# Fitting a nanobody to methyltransferase D

A surface rich in alanine, glycine and proline gives a binder few large side chains to grip, and any backbone groups buried there need partners to replace water. That is the problem at this site on ribosomal RNA small subunit methyltransferase D from Pseudomonadota. The structures and binding effects described here are computed, not measured, and may be mistaken.

Target sequence: MARAEGGQLRIIGGCWRGRRLPVPAGAHPGLRPTPDRVRETLFNWVAPTIAGSRVLDAFAGTGALGFEAASRGAAEVLLIEQVPALAAGLRAAAAQLQATALQVICADSLHWLARGPAQPFDLVMLDPPFGQGLLAPALAALSAGWLTAGGVVYLELGVQERLPPLPVGWRLQRDKRAGQVRYVLVANDACTGRGQAR

Starting nanobody (VHH): QVQLAESGGGLVQAGGSLRLSCAASGRTDSLAIMGWFRQAPGKERDFVAGIILAVGYKYYADSVKGRFTITRDNYKNTLYLQMDSLKPEDTAVYYCKGNLIGPGRDDGNGVWGQGTLVTVSS

Residues are numbered sequentially along each chain, without an antibody numbering scheme. Each step makes one mutation in the incumbent, the best design so far.

## CDR2 and the middle of CDR3

What happens on mutating tyrosine 59 to histidine in CDR2? The modelled interface improves, and this design becomes the incumbent. Tyr59 lies against the target's His111, Ala114 and Arg115, hydrogen bonding to the backbone of the latter two. His59 still meets His111 and Arg115 but bonds to His111 instead, while the binder's Val55 leaves target Ala136. The smaller ring, able to donate or accept a hydrogen bond, may suit this polar part of the helix better.

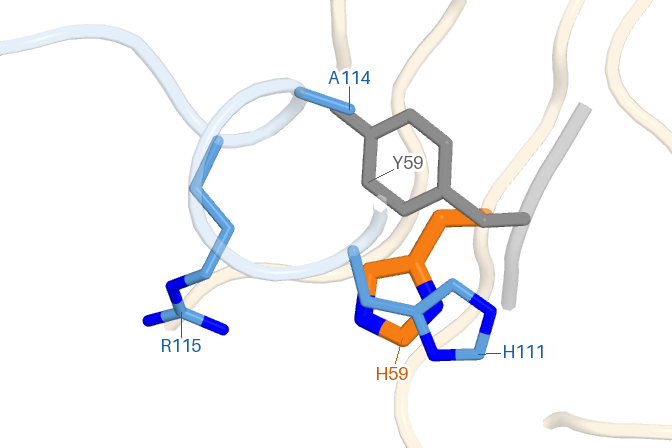
Tyrosine 59 to histidine, with the old side chain gray, the new one orange, and target His111, Ala114 and Arg115 blue. Here and below, any dashes link polar atoms that lie close in one sampled model; some don't hold up in repeat predictions, and the text doesn't count them.

Does mutating aspartate 106 to serine in CDR3 matter? The modelled interface is essentially unchanged, so the incumbent stays. Either side chain only grazes target Ala118, which suggests that the negative charge contributes little here.

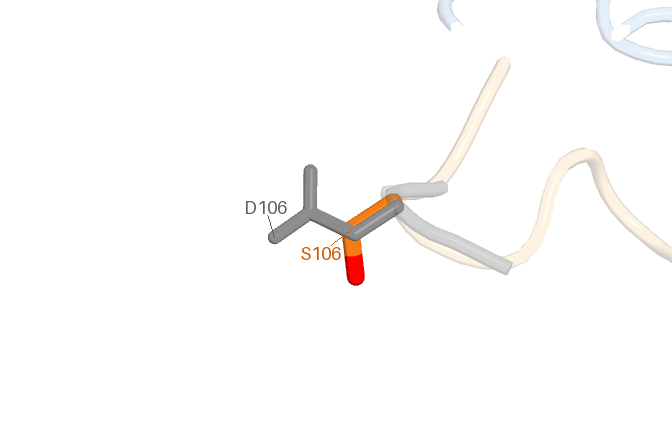
Aspartate 106 to serine, with no target residue near enough to draw.

How does the design respond to mutating proline 103 to leucine, also in CDR3? The modelled interface deteriorates sharply, and proline stays. Pro103 rests on target Ala149; leucine keeps that contact and adds the target's Asn188 and Cys191. These contacts do not explain the decline. One possibility is that proline's ring, which restricts backbone rotation, holds the loop in a useful shape.

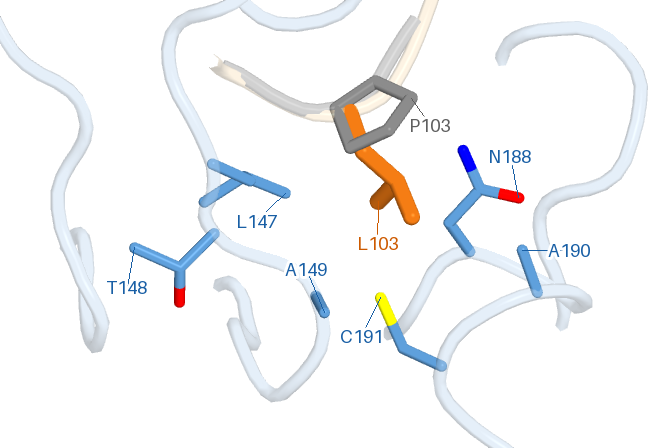
Proline 103 to leucine, near target residues including Ala149, Asn188 and Cys191.

What follows from mutating the neighbouring glycine 102 to tryptophan? There is a large deterioration in the modelled interface, and the mutation is dropped. Gly102 makes backbone-to-backbone hydrogen bonds with the target's Ser143 and Gly145. With tryptophan the nanobody docks differently, setting the new ring against target Leu110 and Pro137. The close backbone approach probably leaves no room for so much bulk.

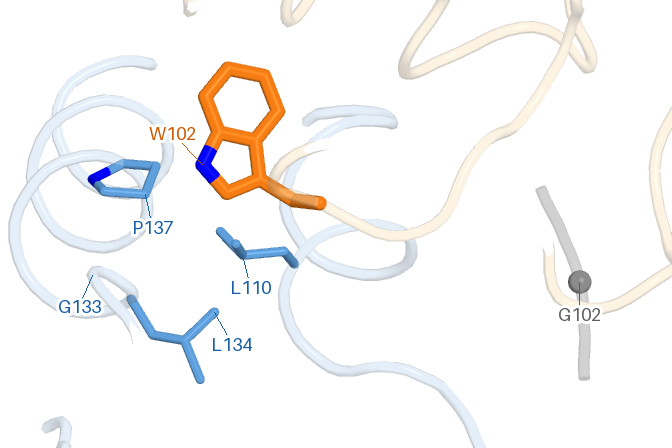
Glycine 102 to tryptophan, with the old binder overlaid on the new pose near target Leu110, Gly133, Leu134 and Pro137.

What about mutating aspartate 106 to glutamine, a longer, neutral side chain? The modelled interface holds steady, and aspartate remains. Where Asp106 skims target Ala118, glutamine also reaches Gln119 and Pro120, but only lightly. Together with the serine result, this points to a tolerant position at the rim of the interface.

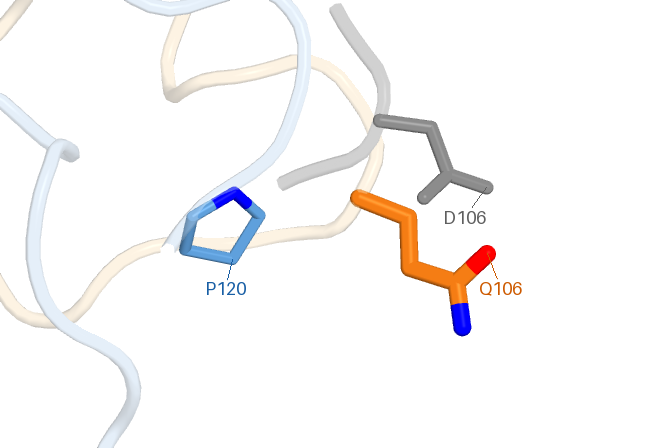
Aspartate 106 to glutamine, beside target Pro120.

How does mutating glycine 102 to lysine play out? The modelled interface deteriorates, so glycine is kept. The backbone bonds to target Ser143 and Gly145 give way to a faint contact with Ser143, and the nanobody shifts. Its Asn99 and Asp106 gain packing against target Ala144 and Thr148, respectively, but its Pro103, Gly104 and Asn109 lose their links to target Ala149, Leu147 and Gly145. Since both a flexible chain and a rigid ring disturb the pose, having no side chain seems to be what matters.

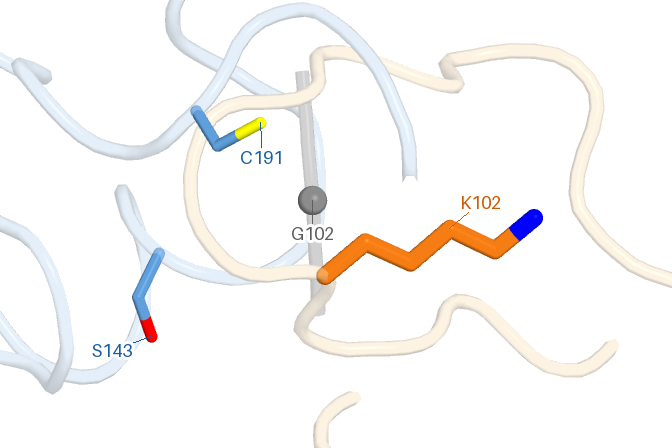
Glycine 102 to lysine, with target Ser143 and Cys191.

## Along the target's helices and adjoining loops

What is the effect of mutating tyrosine 57 to asparagine in CDR2? Little changes in the modelled interface, and the incumbent stands. Tyr57 sits against the target's Leu110 and His111 and hydrogen bonds to His111, whereas asparagine retains only the Leu110 contact. The ring's interactions with His111 appear dispensable: a hydrogen bond can look persuasive in a structure yet offer little advantage over bonding to water.

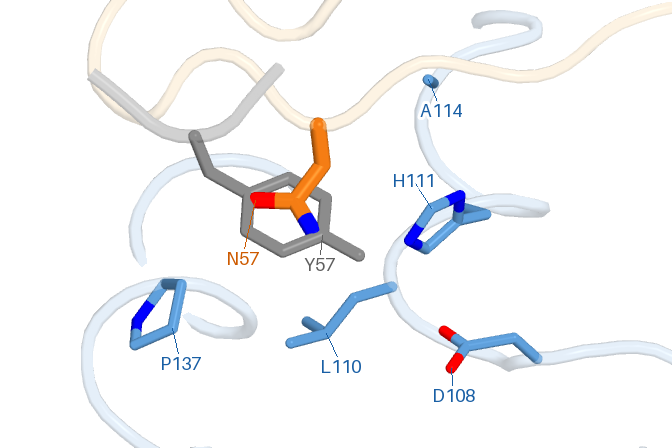
Tyrosine 57 to asparagine, among target Asp108, Leu110, His111, Ala114 and Pro137.

Does mutating isoleucine 101 to leucine in CDR3 make a difference? The modelled interface stays about level, and isoleucine is retained. Ile101 brushes the target's Ser143 and Ala144, while leucine settles more firmly against Ser143. The two are equal in size and both nonpolar, so moving the branch point may be too small a change to count here.

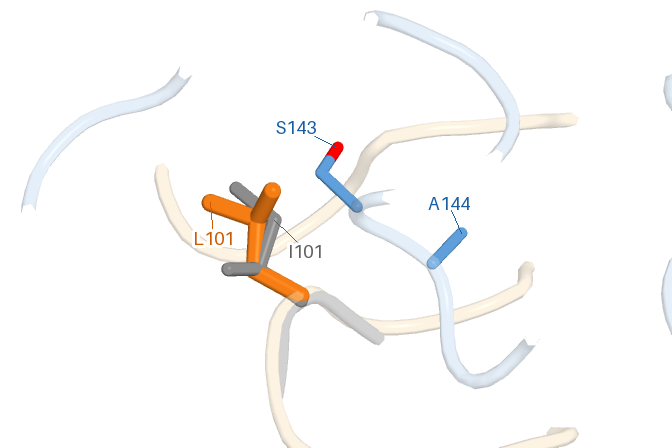
Isoleucine 101 to leucine, beside target Ser143 and Ala144.

What comes of mutating proline 103 to arginine? The modelled interface deteriorates, and the mutation is discarded. Proline's packing against target Ala149 is replaced by glancing contacts with Asn188, Ala190 and Cys191, and the binder's Gly104 loses its backbone bond to target Leu147. A charged and a nonpolar replacement both fare worse, consistent with proline shaping the loop.

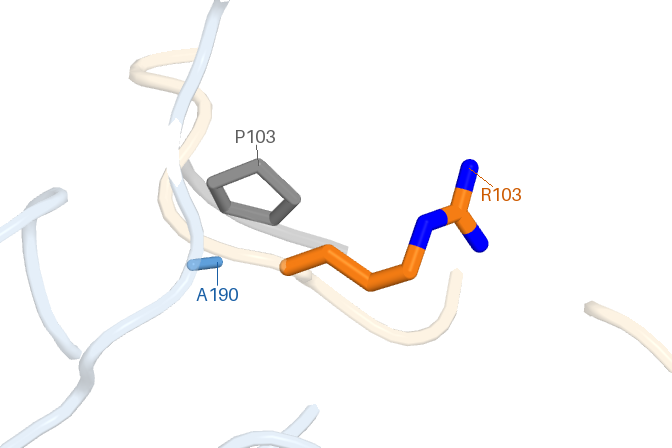
Proline 103 to arginine, with the old binder overlaid on the new pose near target Ala190.

One residue along, what does mutating glycine 104 to threonine do? It makes the modelled interface deteriorate, so glycine stays. Gly104 pairs its backbone with that of target Leu147. Threonine still bonds to that backbone and packs against target Pro120, Leu147 and Thr148. However, the binder's Gly102 loses its bond to target Ser143, and its Pro103 comes off target Ala149. Accommodating a branched side chain seems to cost the neighbours more than it gains locally.

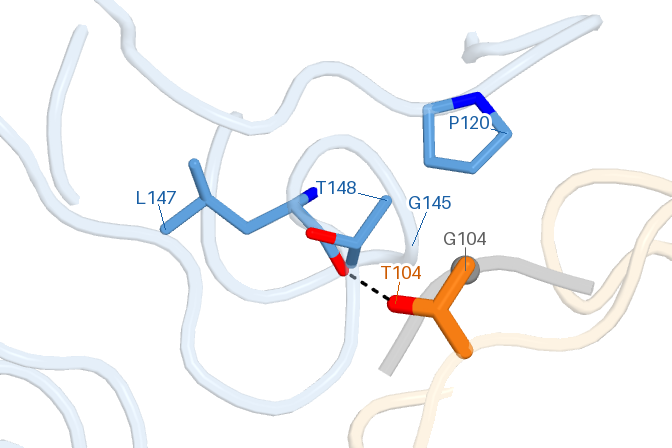
Glycine 104 to threonine, with target Pro120, Gly145, Leu147 and Thr148.

How does mutating asparagine 99 to aspartate, earlier in CDR3, turn out? The modelled interface is much the same, and asparagine remains. Asn99 lies at the edge of contact with the target's Gly116, Pro117 and Ala144; aspartate packs against Pro117. The shapes are nearly identical, and the added charge finds no positive partner among these contacts, which may explain the even result.

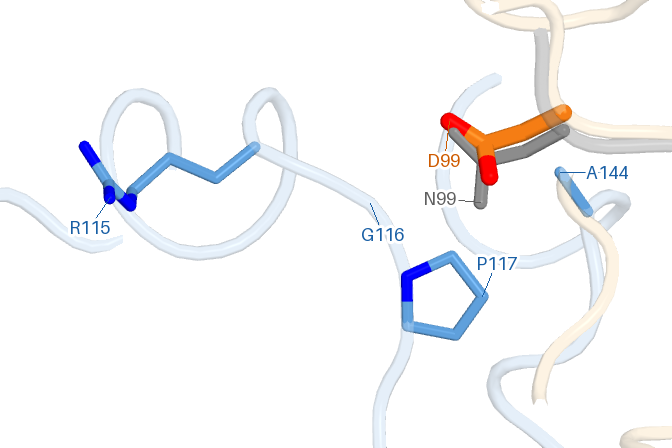
Asparagine 99 to aspartate, with target Arg115, Gly116, Pro117 and Ala144.

What results from mutating glycine 50 to isoleucine in CDR2? The modelled interface deteriorates, leaving the incumbent in place. Glycine scarcely reaches target Ala114, while isoleucine presses against it. Elsewhere, the binder's Phe47 and Val55 gain contacts with target His111 and Ala136, and its Lys97 bonds to the backbone of target Arg115. Yet its Ala32 and Ile33 both leave target Ala144, and its Ile52 leaves target Ala141. The extra bulk may act as a wedge, lifting the nanobody off those alanines.

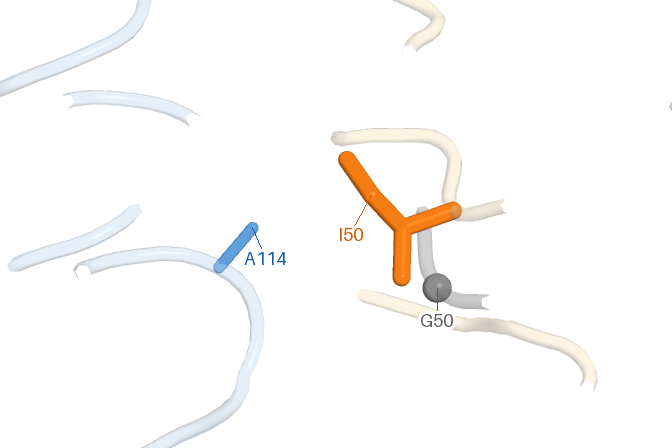
Glycine 50 to isoleucine, next to target Ala114.

## The nonpolar patch and the rim

Is anything altered by mutating arginine 105 to lysine in CDR3? The modelled interface shows no real change, so arginine stays. Arg105 makes slight contact with the target's Ala118 and Pro120, and lysine with Pro120 alone. Both are long and positively charged, and they appear interchangeable at this peripheral position.

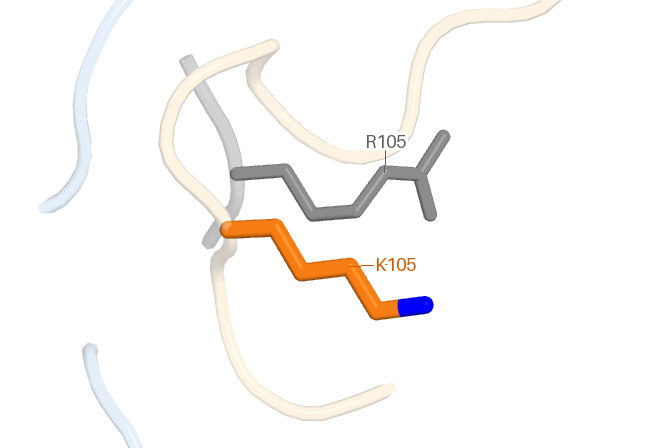
Arginine 105 to lysine, with no target residue close enough to show.

Where does mutating isoleucine 52 to methionine in CDR2 lead? The modelled interface improves, and Met52 joins His59 in the incumbent. Isoleucine covers the target's Ala114, Ala140 and Ala141. Methionine gives up Ala140, keeps the other two and reaches target Leu110 and Leu113, although the binder's Ala32 loses contact with target Ala144. An unbranched, flexible side chain plausibly fits further into the nonpolar patch formed by these helices.

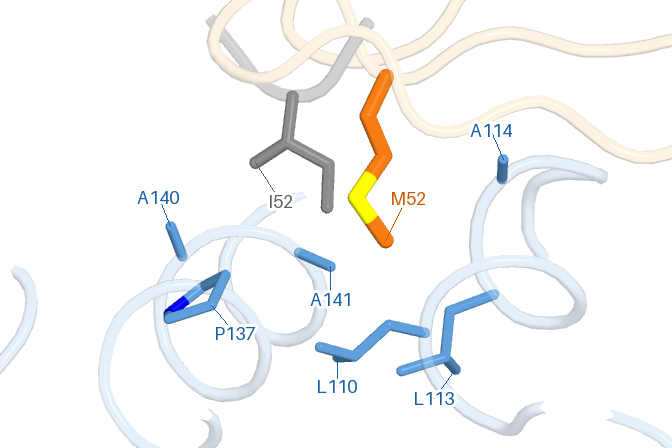
Isoleucine 52 to methionine, among target Leu110, Leu113, Ala114, Pro137, Ala140 and Ala141.

What if the mutation is arginine 105 to glycine? The modelled interface deteriorates, and arginine is kept. In the current incumbent, Arg105 sits near the like charge of target Arg194; glycine removes that pairing and just brushes target Asn188. The binder's Asn99 trades its bond to the backbone of target Pro117 for packing against Ala144. Its Gly102 also loses the bond to target Ser143, and its Met52 leaves target Leu110. Since lysine is tolerated, glycine may loosen the loop enough to outweigh any relief from repulsion.

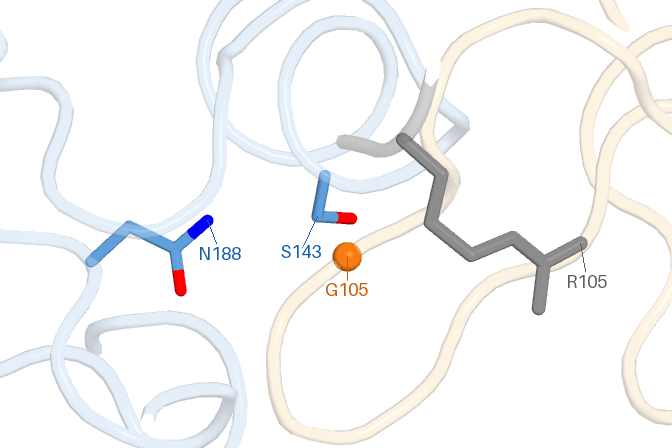
Arginine 105 to glycine, with the old binder overlaid on the new pose near target Ser143 and Asn188.

In CDR1, how does mutating methionine 34 to leucine fare? This step sees the modelled interface deteriorate, and methionine remains. Both residues hardly meet target Ala114, so direct contact offers no explanation. The losses lie elsewhere: the binder's Met52 and Pro103 come away from target Leu110 and Ala149, and its His59 loses a hydrogen bond to target Arg115. Position 34 may help support the binding loops from within the nanobody.

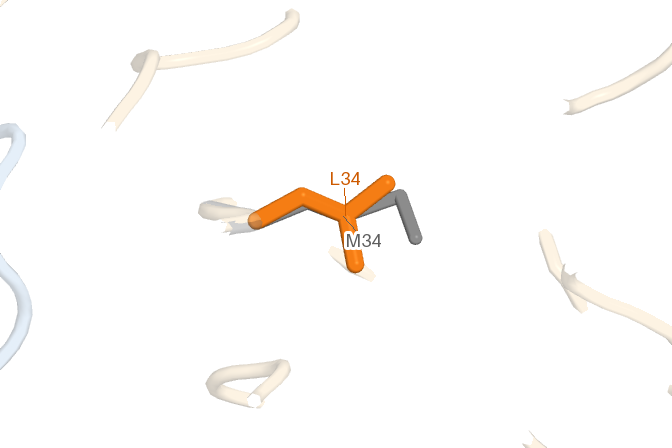
Methionine 34 to leucine, with no target residue within drawing range.

What does mutating lysine 58 to isoleucine in CDR2 bring? The modelled interface is about as before, and lysine stays. Each side chain only skirts the target's His111 and Ala114, so swapping charge for a nonpolar group probably changes little that the target encounters. The binder's Ile33 loses its packing against target Ala114 at no evident cost.

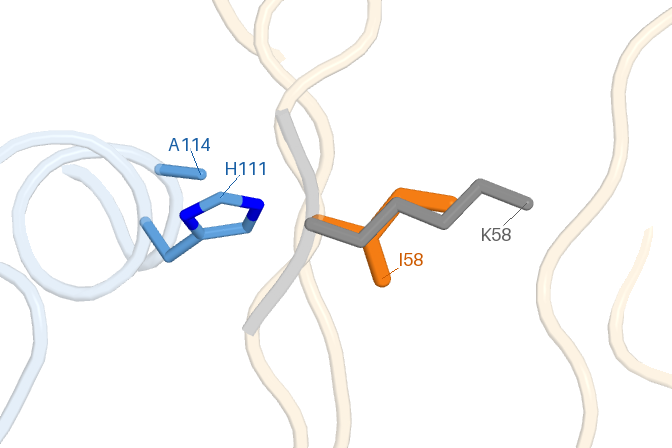
Lysine 58 to isoleucine, near target His111 and Ala114.

What happens on mutating valine 55 to tyrosine in the same loop? The modelled interface improves, and the mutation enters the incumbent. Val55 has no consistent target contact at this stage, whereas tyrosine lies against the target's Pro137 and Ala140. Aromatic rings often pack well against proline, and the longer side chain probably spans a gap that valine leaves open.

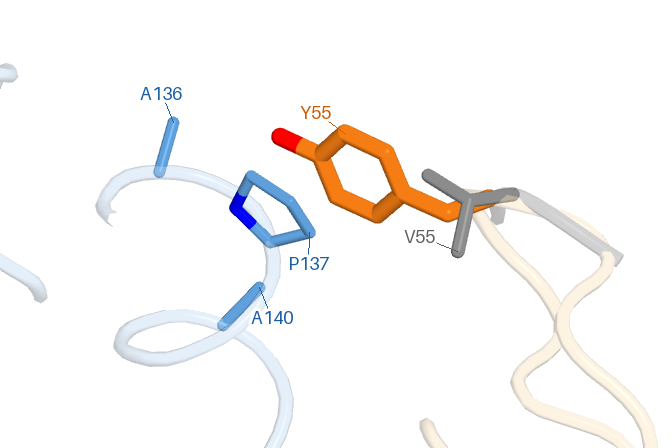
Valine 55 to tyrosine, with target Ala136, Pro137 and Ala140.

## The whole interface

The best design carries three CDR2 mutations: tyrosine 59 to histidine, isoleucine 52 to methionine and valine 55 to tyrosine. Its modelled interface improves greatly on the starting one and is predicted with confidence.

Final sequence: QVQLAESGGGLVQAGGSLRLSCAASGRTDSLAIMGWFRQAPGKERDFVAGIMLAYGYKHYADSVKGRFTITRDNYKNTLYLQMDSLKPEDTAVYYCKGNLIGPGRDDGNGVWGQGTLVTVSS

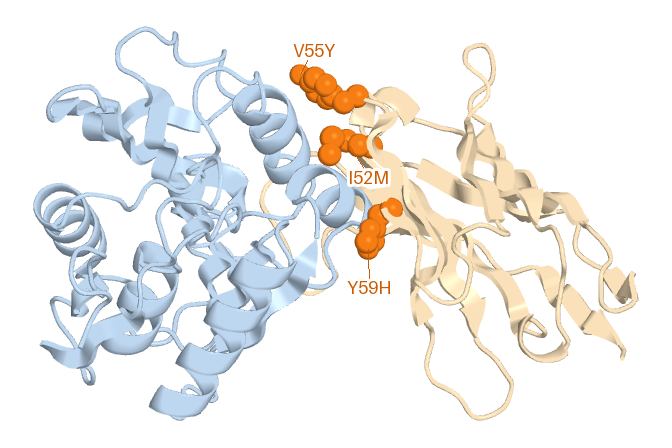
The final complex, with the target pale blue, the binder pale orange, and the side chains that differ from the start as orange spheres.

Against the target's helices, the predictions favor side chains with nonpolar reach. The binder's Met52 rests on target Ala141 in the final model, though its earlier leucine contacts do not persist, and its Tyr55 covers target Pro137 and Ala140. At binder position 59 they favor histidine's compact polar ring, which meets target His111, Trp112 and Arg115 and hydrogen bonds to Arg115. The binder's Ile33, Phe47 and Tyr57 add further packing.

Along the target's loops, the predictions favor close backbone pairing. The binder's Gly102 and Gly104 bond to target Ser143 and Leu147, with Pro103 between them resting on target Ala149 and Ala190. Its Lys97 and Asn99 bond to the backbone of target Pro117, and its Gly108 to that of Ala118.

Binder positions 57, 58, 99, 101 and 106 tolerate the replacements tried, without predicted gain. The models argue against bulk at 50, leucine at 34 and glycine at 105, and above all against disturbing the glycine, proline, glycine run at 102 to 104, even when a replacement makes more contacts of its own.